# Reshaping a minibinder for a MarR family regulator

The target was a DNA-binding MarR family transcriptional regulator from Actinomycetota, possibly a single domain of it.

Target sequence: MYDGGMTAKNDRTGGDERGTAFRINRNSVRSLSPTYADAFLGLVRAGEQLERTLDSELRRAHGIGLRGFEVLLHLGVFSPDGRLPLTQLTVQAPLSQSRMSRLVAELERDGLVSRETDERDTRAVKVAITEEGLGLLRAAQDTHYDGLERHLFSRLTRDDIAQLAKVTRKLLRRVDDEGAGSRGA

Starting minibinder, 70 residues: MTTHERVKEALRVNNSRIGRAYLMGDLLAEAVEAMIAAGLSEEERAEEYKKVKQELYDIFMKAIKELDNE

Predicted complex (target, then binder):
């Protein structure tokens, strides 16, 4: 269809290009301006790289990946008694229950968690962290926090960290998606 | 802000497994600091910690339910 825009990129000399997200030349070619492209691609690529690096370090040091560490941390730190419903472990993600079940099965094979049937709701499965799981969690926390320091925080100034937290909070904050329609009138 | 309000606002931003754990850990650290300032022994702090952790968990679950209903 229309692909001549990339060959005409030399003519992207409109008005205040640096202040807008898009550039359009007289041939109607659209592209992201440099600052907006850096922000978009930087966010995506930096996030992917950080997750891969932290995952690799945890696997090398402890034999579990970042997702396994997150499950252990949630059970050991967040839950009051080391037990949570499997459905609660899928929080925040459209992660299929089948993918979470497979992860839990892996952790169980390694002796780090166990599965229990909830006596009050026989349709519910609870996952409990074991003593071996708690021991590994404590050691893996050191690896995780050292990794965050080496690969993220040490590369940024305190102001960079504050600004990063500020902008990512804006991007992540859940907002009502039906407010206007619900009020009617 | 109350603890409930702090938890709910934080969860609007990051309601992930690791985010909940980070926030719980931070709140528990605050509680332990307060216990030390109040002069509780190590054994007394261990017992109070269990109680506080359960109370915080109940606050989290209430906030999560409220957010799910918005």

The site centered on a target helix and loop running from Glu70 to Pro80, with Gln88, Gln92, His144, Tyr145 and Arg173 also in reach. All three binder helices touched it. Every structure and binding effect here is a prediction model's presumably sensible guess, and none was measured.

Each round made replacements in the baseline, the best design up to that point.

## Round 1: R17M

Arg17, in binder helix 2, formed a salt bridge with target Glu70 and touched His74 and Leu89, while lying near the target's Arg67. If tested, R17M should come out ahead of the starting design, and it became the baseline.

Met17 nestled against target Val71, His74 and Ala93, keeping a hydrogen bond from its backbone to His74. Relief from repulsion by Arg67 may have outweighed the lost salt bridge.

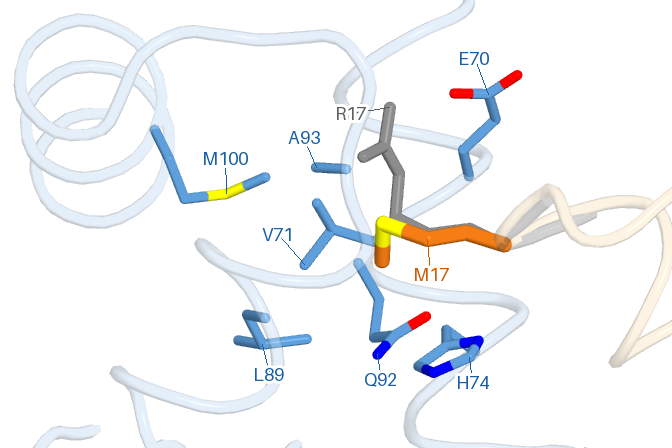
R17M near target Glu70, Val71, His74 and Ala93, with the old side chain gray, the new one orange and target residues blue. The close-ups each come from a single predicted structure, whose polar contacts are dashed; the discussion ignores those that don't recur across predictions.

## Round 2: R20Q + D68E

Binder Arg20 lay against target His74 and Phe78 and hydrogen-bonded to Gln92, which binder Asp68 only grazed. With R20Q + D68E, the predicted grip was about the same, so the baseline stood.

Gln20 stayed against both rings and hydrogen-bonded to His74 and Gln92, apparently covering for arginine. Glu68 found no lasting partner.

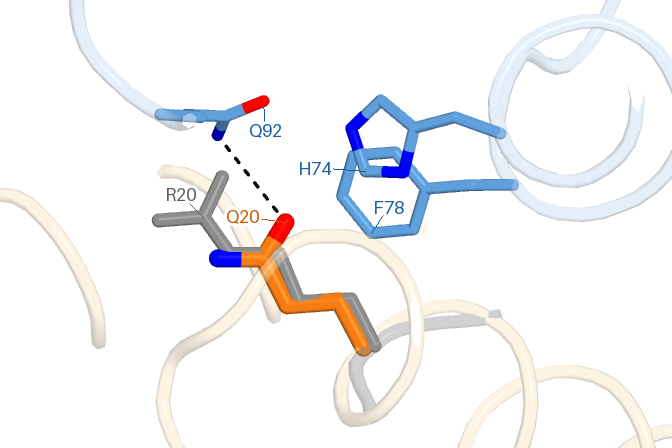
R20Q beside target His74, Phe78 and Gln92.

## Round 3: E70A

The binder's own Glu70, its last residue, sat near another negative charge, target Asp176. After E70A, computed binding stayed put, and the replacement was dropped.

Ala70 rested against Asp176. Repulsion at a presumably mobile chain end may have cost little to begin with.

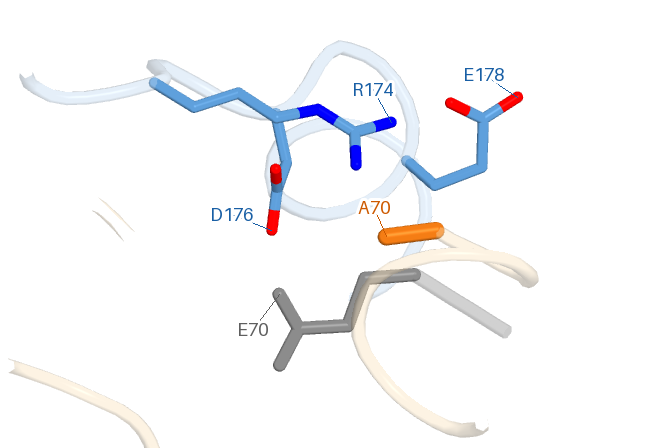
The binder's E70A with target Arg174, Asp176 and Glu178.

## Round 4: H4Y + M17G

Binder His4 had no regular contact with the target, whereas Met17 touched its Val71, His74 and Ala93. When H4Y + M17G was introduced, modelled binding was essentially unchanged, and the baseline was kept.

Tyr4 also stayed off the target. Gly17 gave up methionine's packing, and its backbone hydrogen-bonded to target Glu70. This suggests that round 1 owed more to removing arginine than to adding methionine.

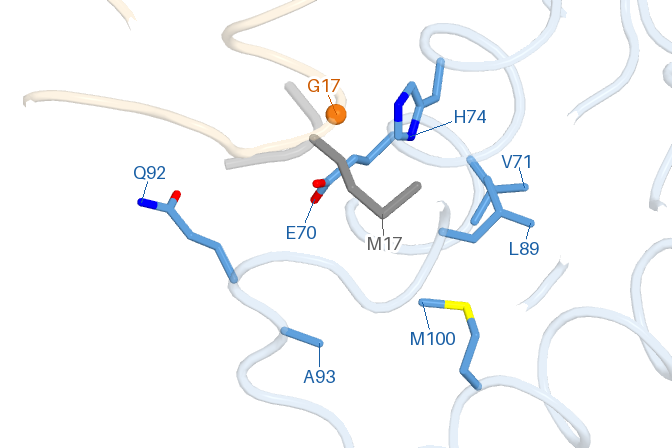
M17G among target residues including Glu70, Val71, His74 and Ala93.

## Round 5: R12Y + R20L + Y57R

Binder Arg12 touched target Arg173 and Arg174 and paired with Asp176, while Arg20 met His74, Phe78 and Gln92. Tyr57, in binder helix 3, covered target Phe78, Ser79, Pro80 and Leu84 and hydrogen-bonded to Gln88. In a test, this trio would be expected to fall far behind the baseline, and it was discarded.

Tyr12 lost the salt bridge, Leu20 kept only Phe78, and Arg57 missed Leu84 and Gln88. Binder Lys53 also lost hydrogen bonds to the target backbone. Any of these losses could have contributed.

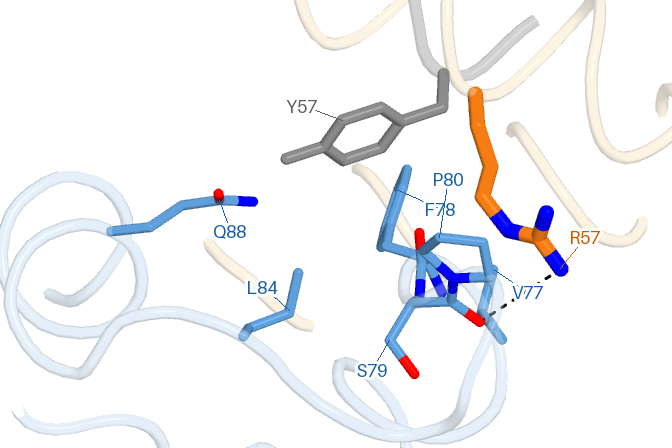
Y57R with target Phe78, Ser79, Pro80, Leu84 and Gln88.

## Round 6: K53V + Y57V

Binder Lys53 hydrogen-bonded to the backbone of target Gly76, Val77 and Ser79, one helical turn from where Tyr57 covered the Phe78 to Pro80 stretch. With K53V + Y57V, the binder was predicted to grip far worse, and neither valine was kept.

Val53 touched only Pro80, and Val57 only Phe78. Lysine's charged tip suits the exposed carbonyls at the end of a helix. Valine cannot supply those bonds, and was probably too short to replace tyrosine.

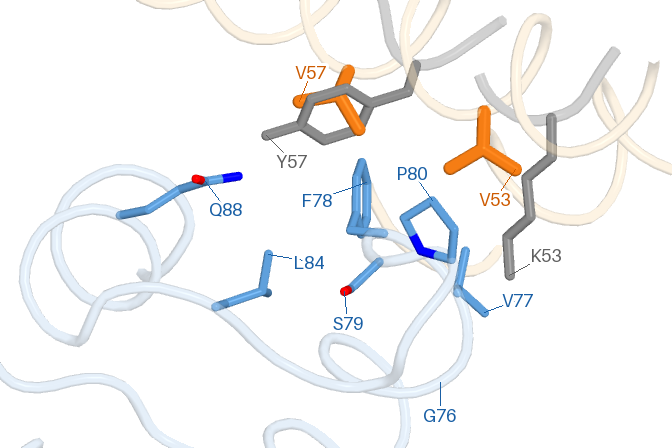
K53V + Y57V facing target Gly76 through Pro80, Leu84 and Gln88.

## Round 7: K53N + Y57Q + F60M

Binder Lys53 and Tyr57 were replaced again at that helix end, now with Phe60, which leaned on target Phe78. Making all three replacements sent predicted binding sharply down, so the baseline remained.

Asn53 and Gln57 hydrogen-bonded to the backbone of target Val77 and Phe78 respectively, and Met60 still touched Phe78. These contacts seemingly could not make up for lysine's wider network and the aromatic rings.

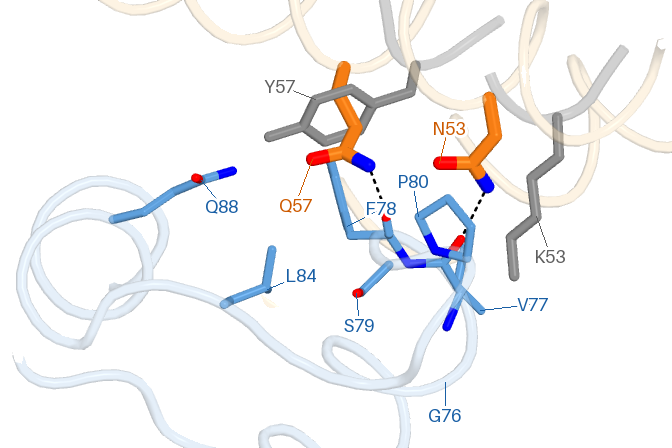
Y57Q and K53N beside target Gly76 through Pro80, Leu84 and Gln88.

## Round 8: R20Y

This replacement took away binder Arg20, the neighbor of target His74, Phe78 and Gln92. Introducing R20Y left computed binding essentially unchanged, and arginine stayed.

Tyr20 touched the same residues without hydrogen-bonding to Gln92, suggesting that neither that bond nor the charge was essential.

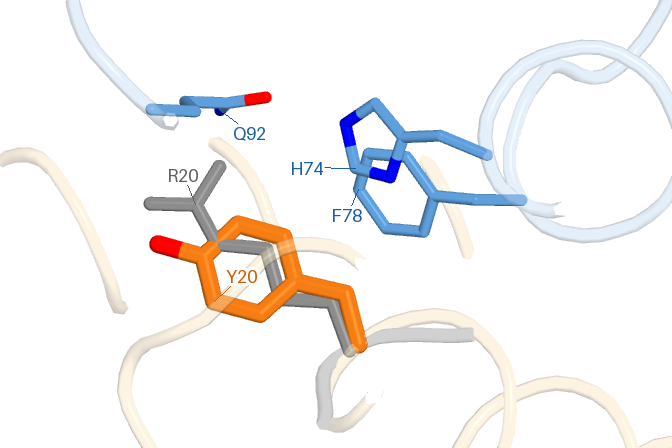
R20Y against target His74, Phe78 and Gln92.

## Round 9: E9V + F60Y

Glu9, in binder helix 1, made a salt bridge with target Arg173, and binder Phe60 met target Phe78. If tested, E9V + F60Y should trail the baseline by a wide margin. It was set aside.

Val9 had no stable contact, and binder Arg12 and Val13 also came away from Arg173. Tyr60 remained on Phe78. Helix 1 may have lost an anchor, although a penalty from tyrosine's added hydroxyl cannot be excluded.

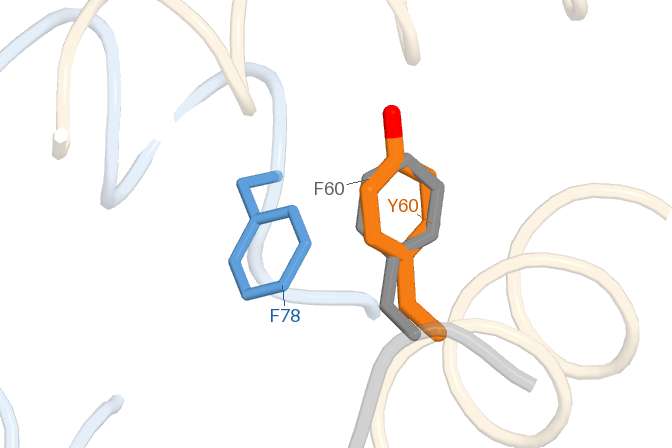
F60Y next to target Phe78.

## Round 10: R20V + Y57I + F60L

Binder Arg20, Tyr57 and Phe60 all touched target Phe78. With R20V + Y57I + F60L, the modelled grip was far worse, and the baseline was retained.

The variant could not be placed reliably on the target, so its contacts are unknown. Smaller aliphatic side chains may have left Phe78 poorly enclosed.

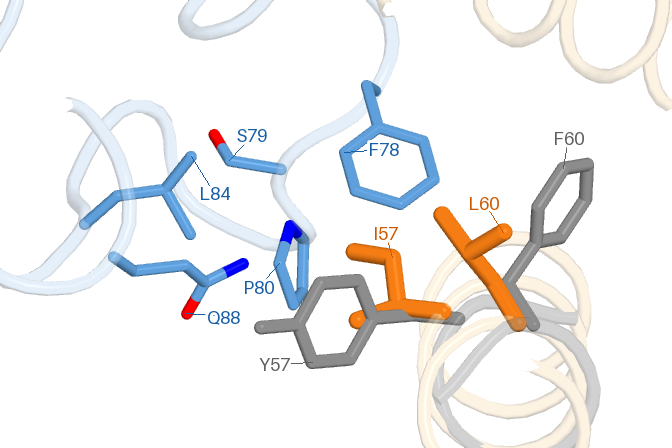
Y57I and F60L laid onto the earlier design's pose, near target Phe78, Pro80 and Leu84.

## Round 11: A21S + D26F + D68E

In binder helix 2, Ala21 sat against target Leu73 and Val77, while Asp26 had no consistent partner. Binder Asp68 just brushed target Gln92. With these replacements made, predicted binding went up, and all three entered the baseline.

Ser21 kept Leu73 and added a hydrogen bond to target His74, while binder Tyr22 took over from Ile18 in touching Leu73. Phe26 stayed off the interface and Glu68 at its fringe. Serine's small hydroxyl is a plausible explanation, but it was never tried alone.

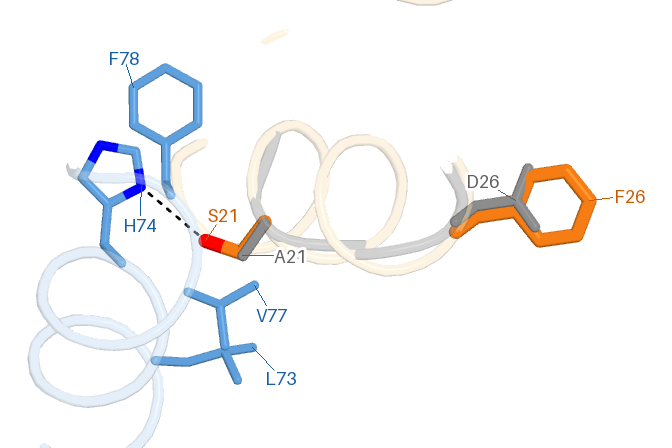
A21S and D26F with target Leu73, His74, Val77 and Phe78.

## Round 12: A29S

Ala29, further along binder helix 2, made no persistent contact with the target. When A29S was introduced, expected binding hardly moved, and it was not carried forward.

Ser29 was likewise out of contact, which probably explains the indifference.

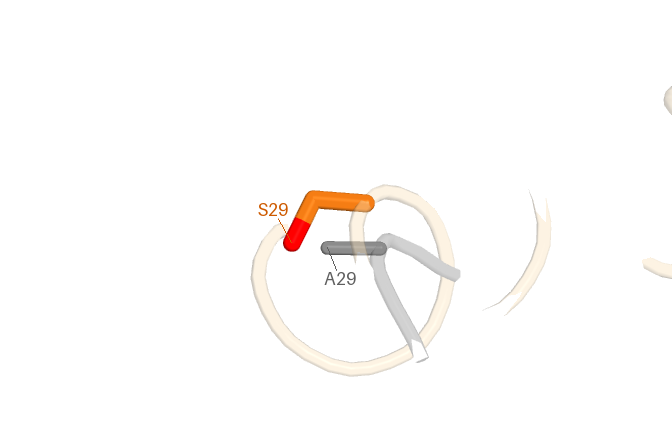
A29S, with no target residue close enough to draw.

## Round 13: Y57L + F60I

Binder Tyr57 still spanned target Phe78, Ser79, Pro80 and Leu84, with Phe60 also on Phe78. Put to a test, Y57L + F60I should finish far behind the baseline, so both rings stayed.

Ile60 kept Phe78, but Leu57 fell short of Leu84, and binder Lys53 lost its Pro80 contact and its bond to Val77. Hydrophobicity alone seemed insufficient here; ring shape and reach likely mattered.

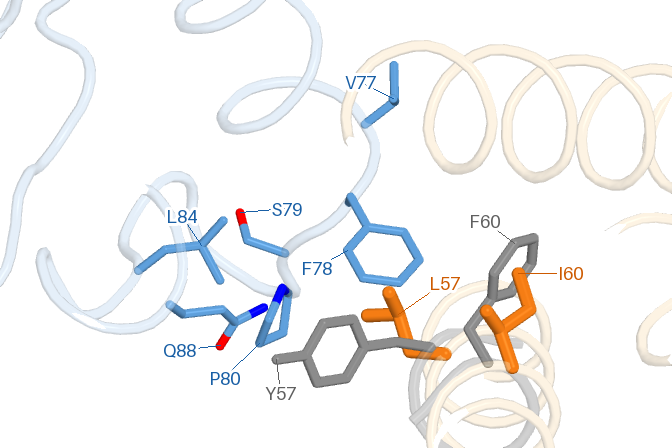
Y57L + F60I near target Phe78, Ser79, Pro80 and Leu84.

## Round 14: Y57A + N69W

Binder Tyr57 covered that same patch, while Asn69, near the chain end, had no steady partner. With Y57A + N69W, the computed grip was much weaker, and the pair was rejected.

Ala57 reached only target Pro80, and binder Met61 lost Phe78. Since Trp69 did not engage the target either, the missing tyrosine was the likeliest cause.

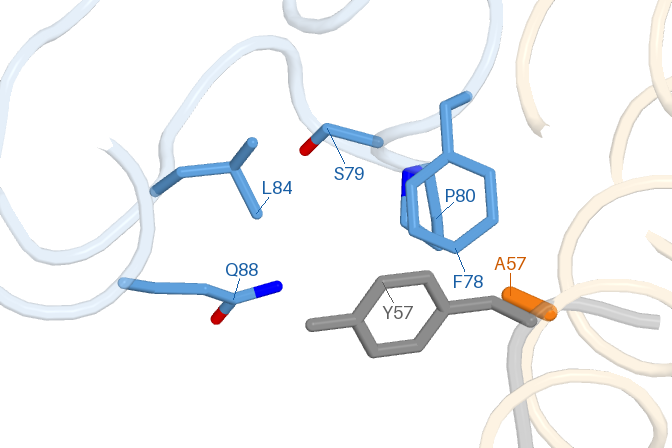
Y57A opposite target Phe78, Ser79, Pro80, Leu84 and Gln88.

## Round 15: G19A + R20Q

Binder Gly19 made no lasting target contact, while Arg20 touched the target's His74, Phe78 and Gln92. Making G19A + R20Q raised predicted binding, and this became the baseline.

Gln20 kept His74 and Phe78, binder Met17 picked up Gln92, and Ala19 remained out of contact. R20Q had been part of a neutral pair in round 2, so alanine may have helped by steadying helix 2. The background differed, however, and the contacts do not settle the credit.

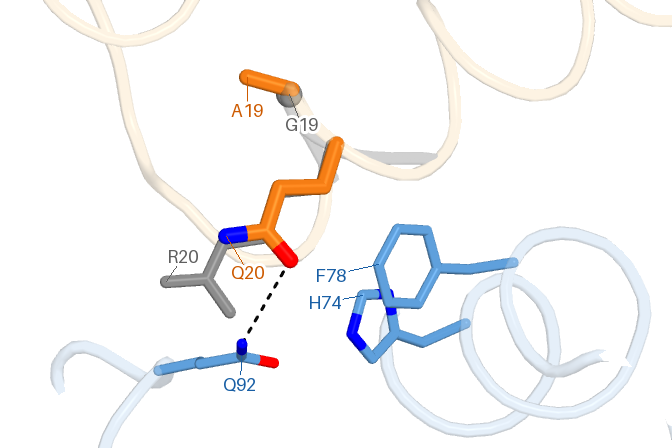
G19A + R20Q with target His74, Phe78 and Gln92.

## Round 16: S16E

Ser16, in the binder loop before helix 2, skimmed target Gln92. When S16E was introduced, modelled binding was much as before, and serine was kept.

Glu16 only grazed target Gln92 and Pro94, probably too lightly to matter.

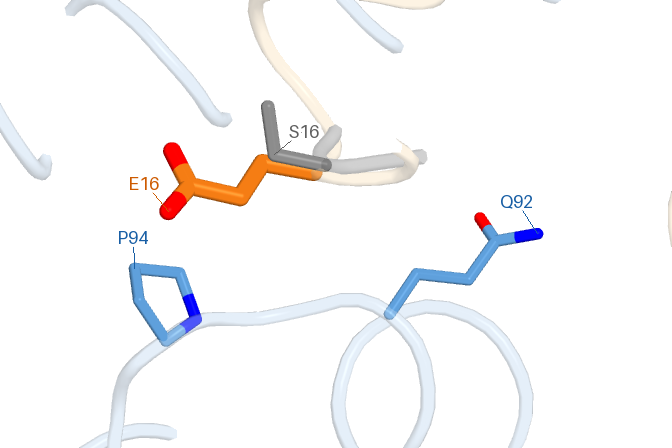
S16E near target Gln92 and Pro94.

## The resulting design

The best design came from round 15 and carried R17M + G19A + R20Q + A21S + D26F + D68E. It was predicted to bind far better than the starting design.

Final sequence: MTTHERVKEALRVNNSMIAQSYLMGFLLAEAVEAMIAAGLSEEERAEEYKKVKQELYDIFMKAIKELENE

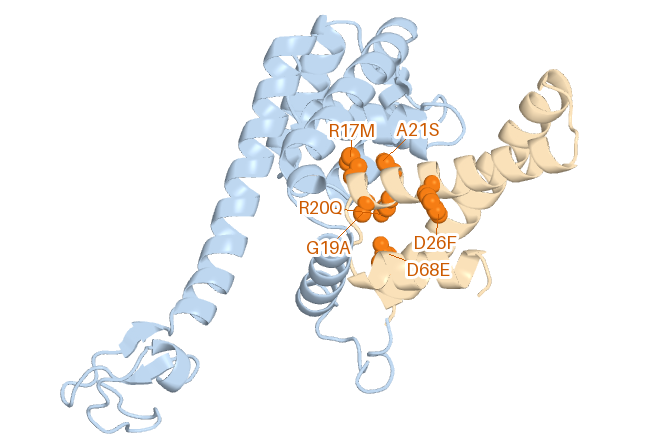
The final complex, with the target pale blue, the binder pale orange and side chains that differ from the start as orange spheres.

## What this target wants

The predictions favor keeping binder Lys53, Tyr57 and Phe60 around target Gly76 to Pro80: lysine to bond with the backbone, and aromatic rings to cover Phe78 and its surroundings. Every variant lacking Tyr57 fared far worse. So did those lacking Lys53 or Phe60, though none of the three was replaced alone.

Along binder helix 2, they favor an uncharged residue at 17 and a small one at 21, where serine can bond to target His74. Position 20 accepted arginine, glutamine or tyrosine, and helix-friendly alanine may help at 19. Binder Tyr22, against target His144 and Tyr145, and Met24, against Val77 and Phe78, were part of the interface but never varied. In helix 1, Glu9 appears worth keeping opposite target Arg173.

The predictions argue against arginine at binder position 17, near target Arg67, and most strongly against trading the tyrosine at 57 for a side chain without a ring.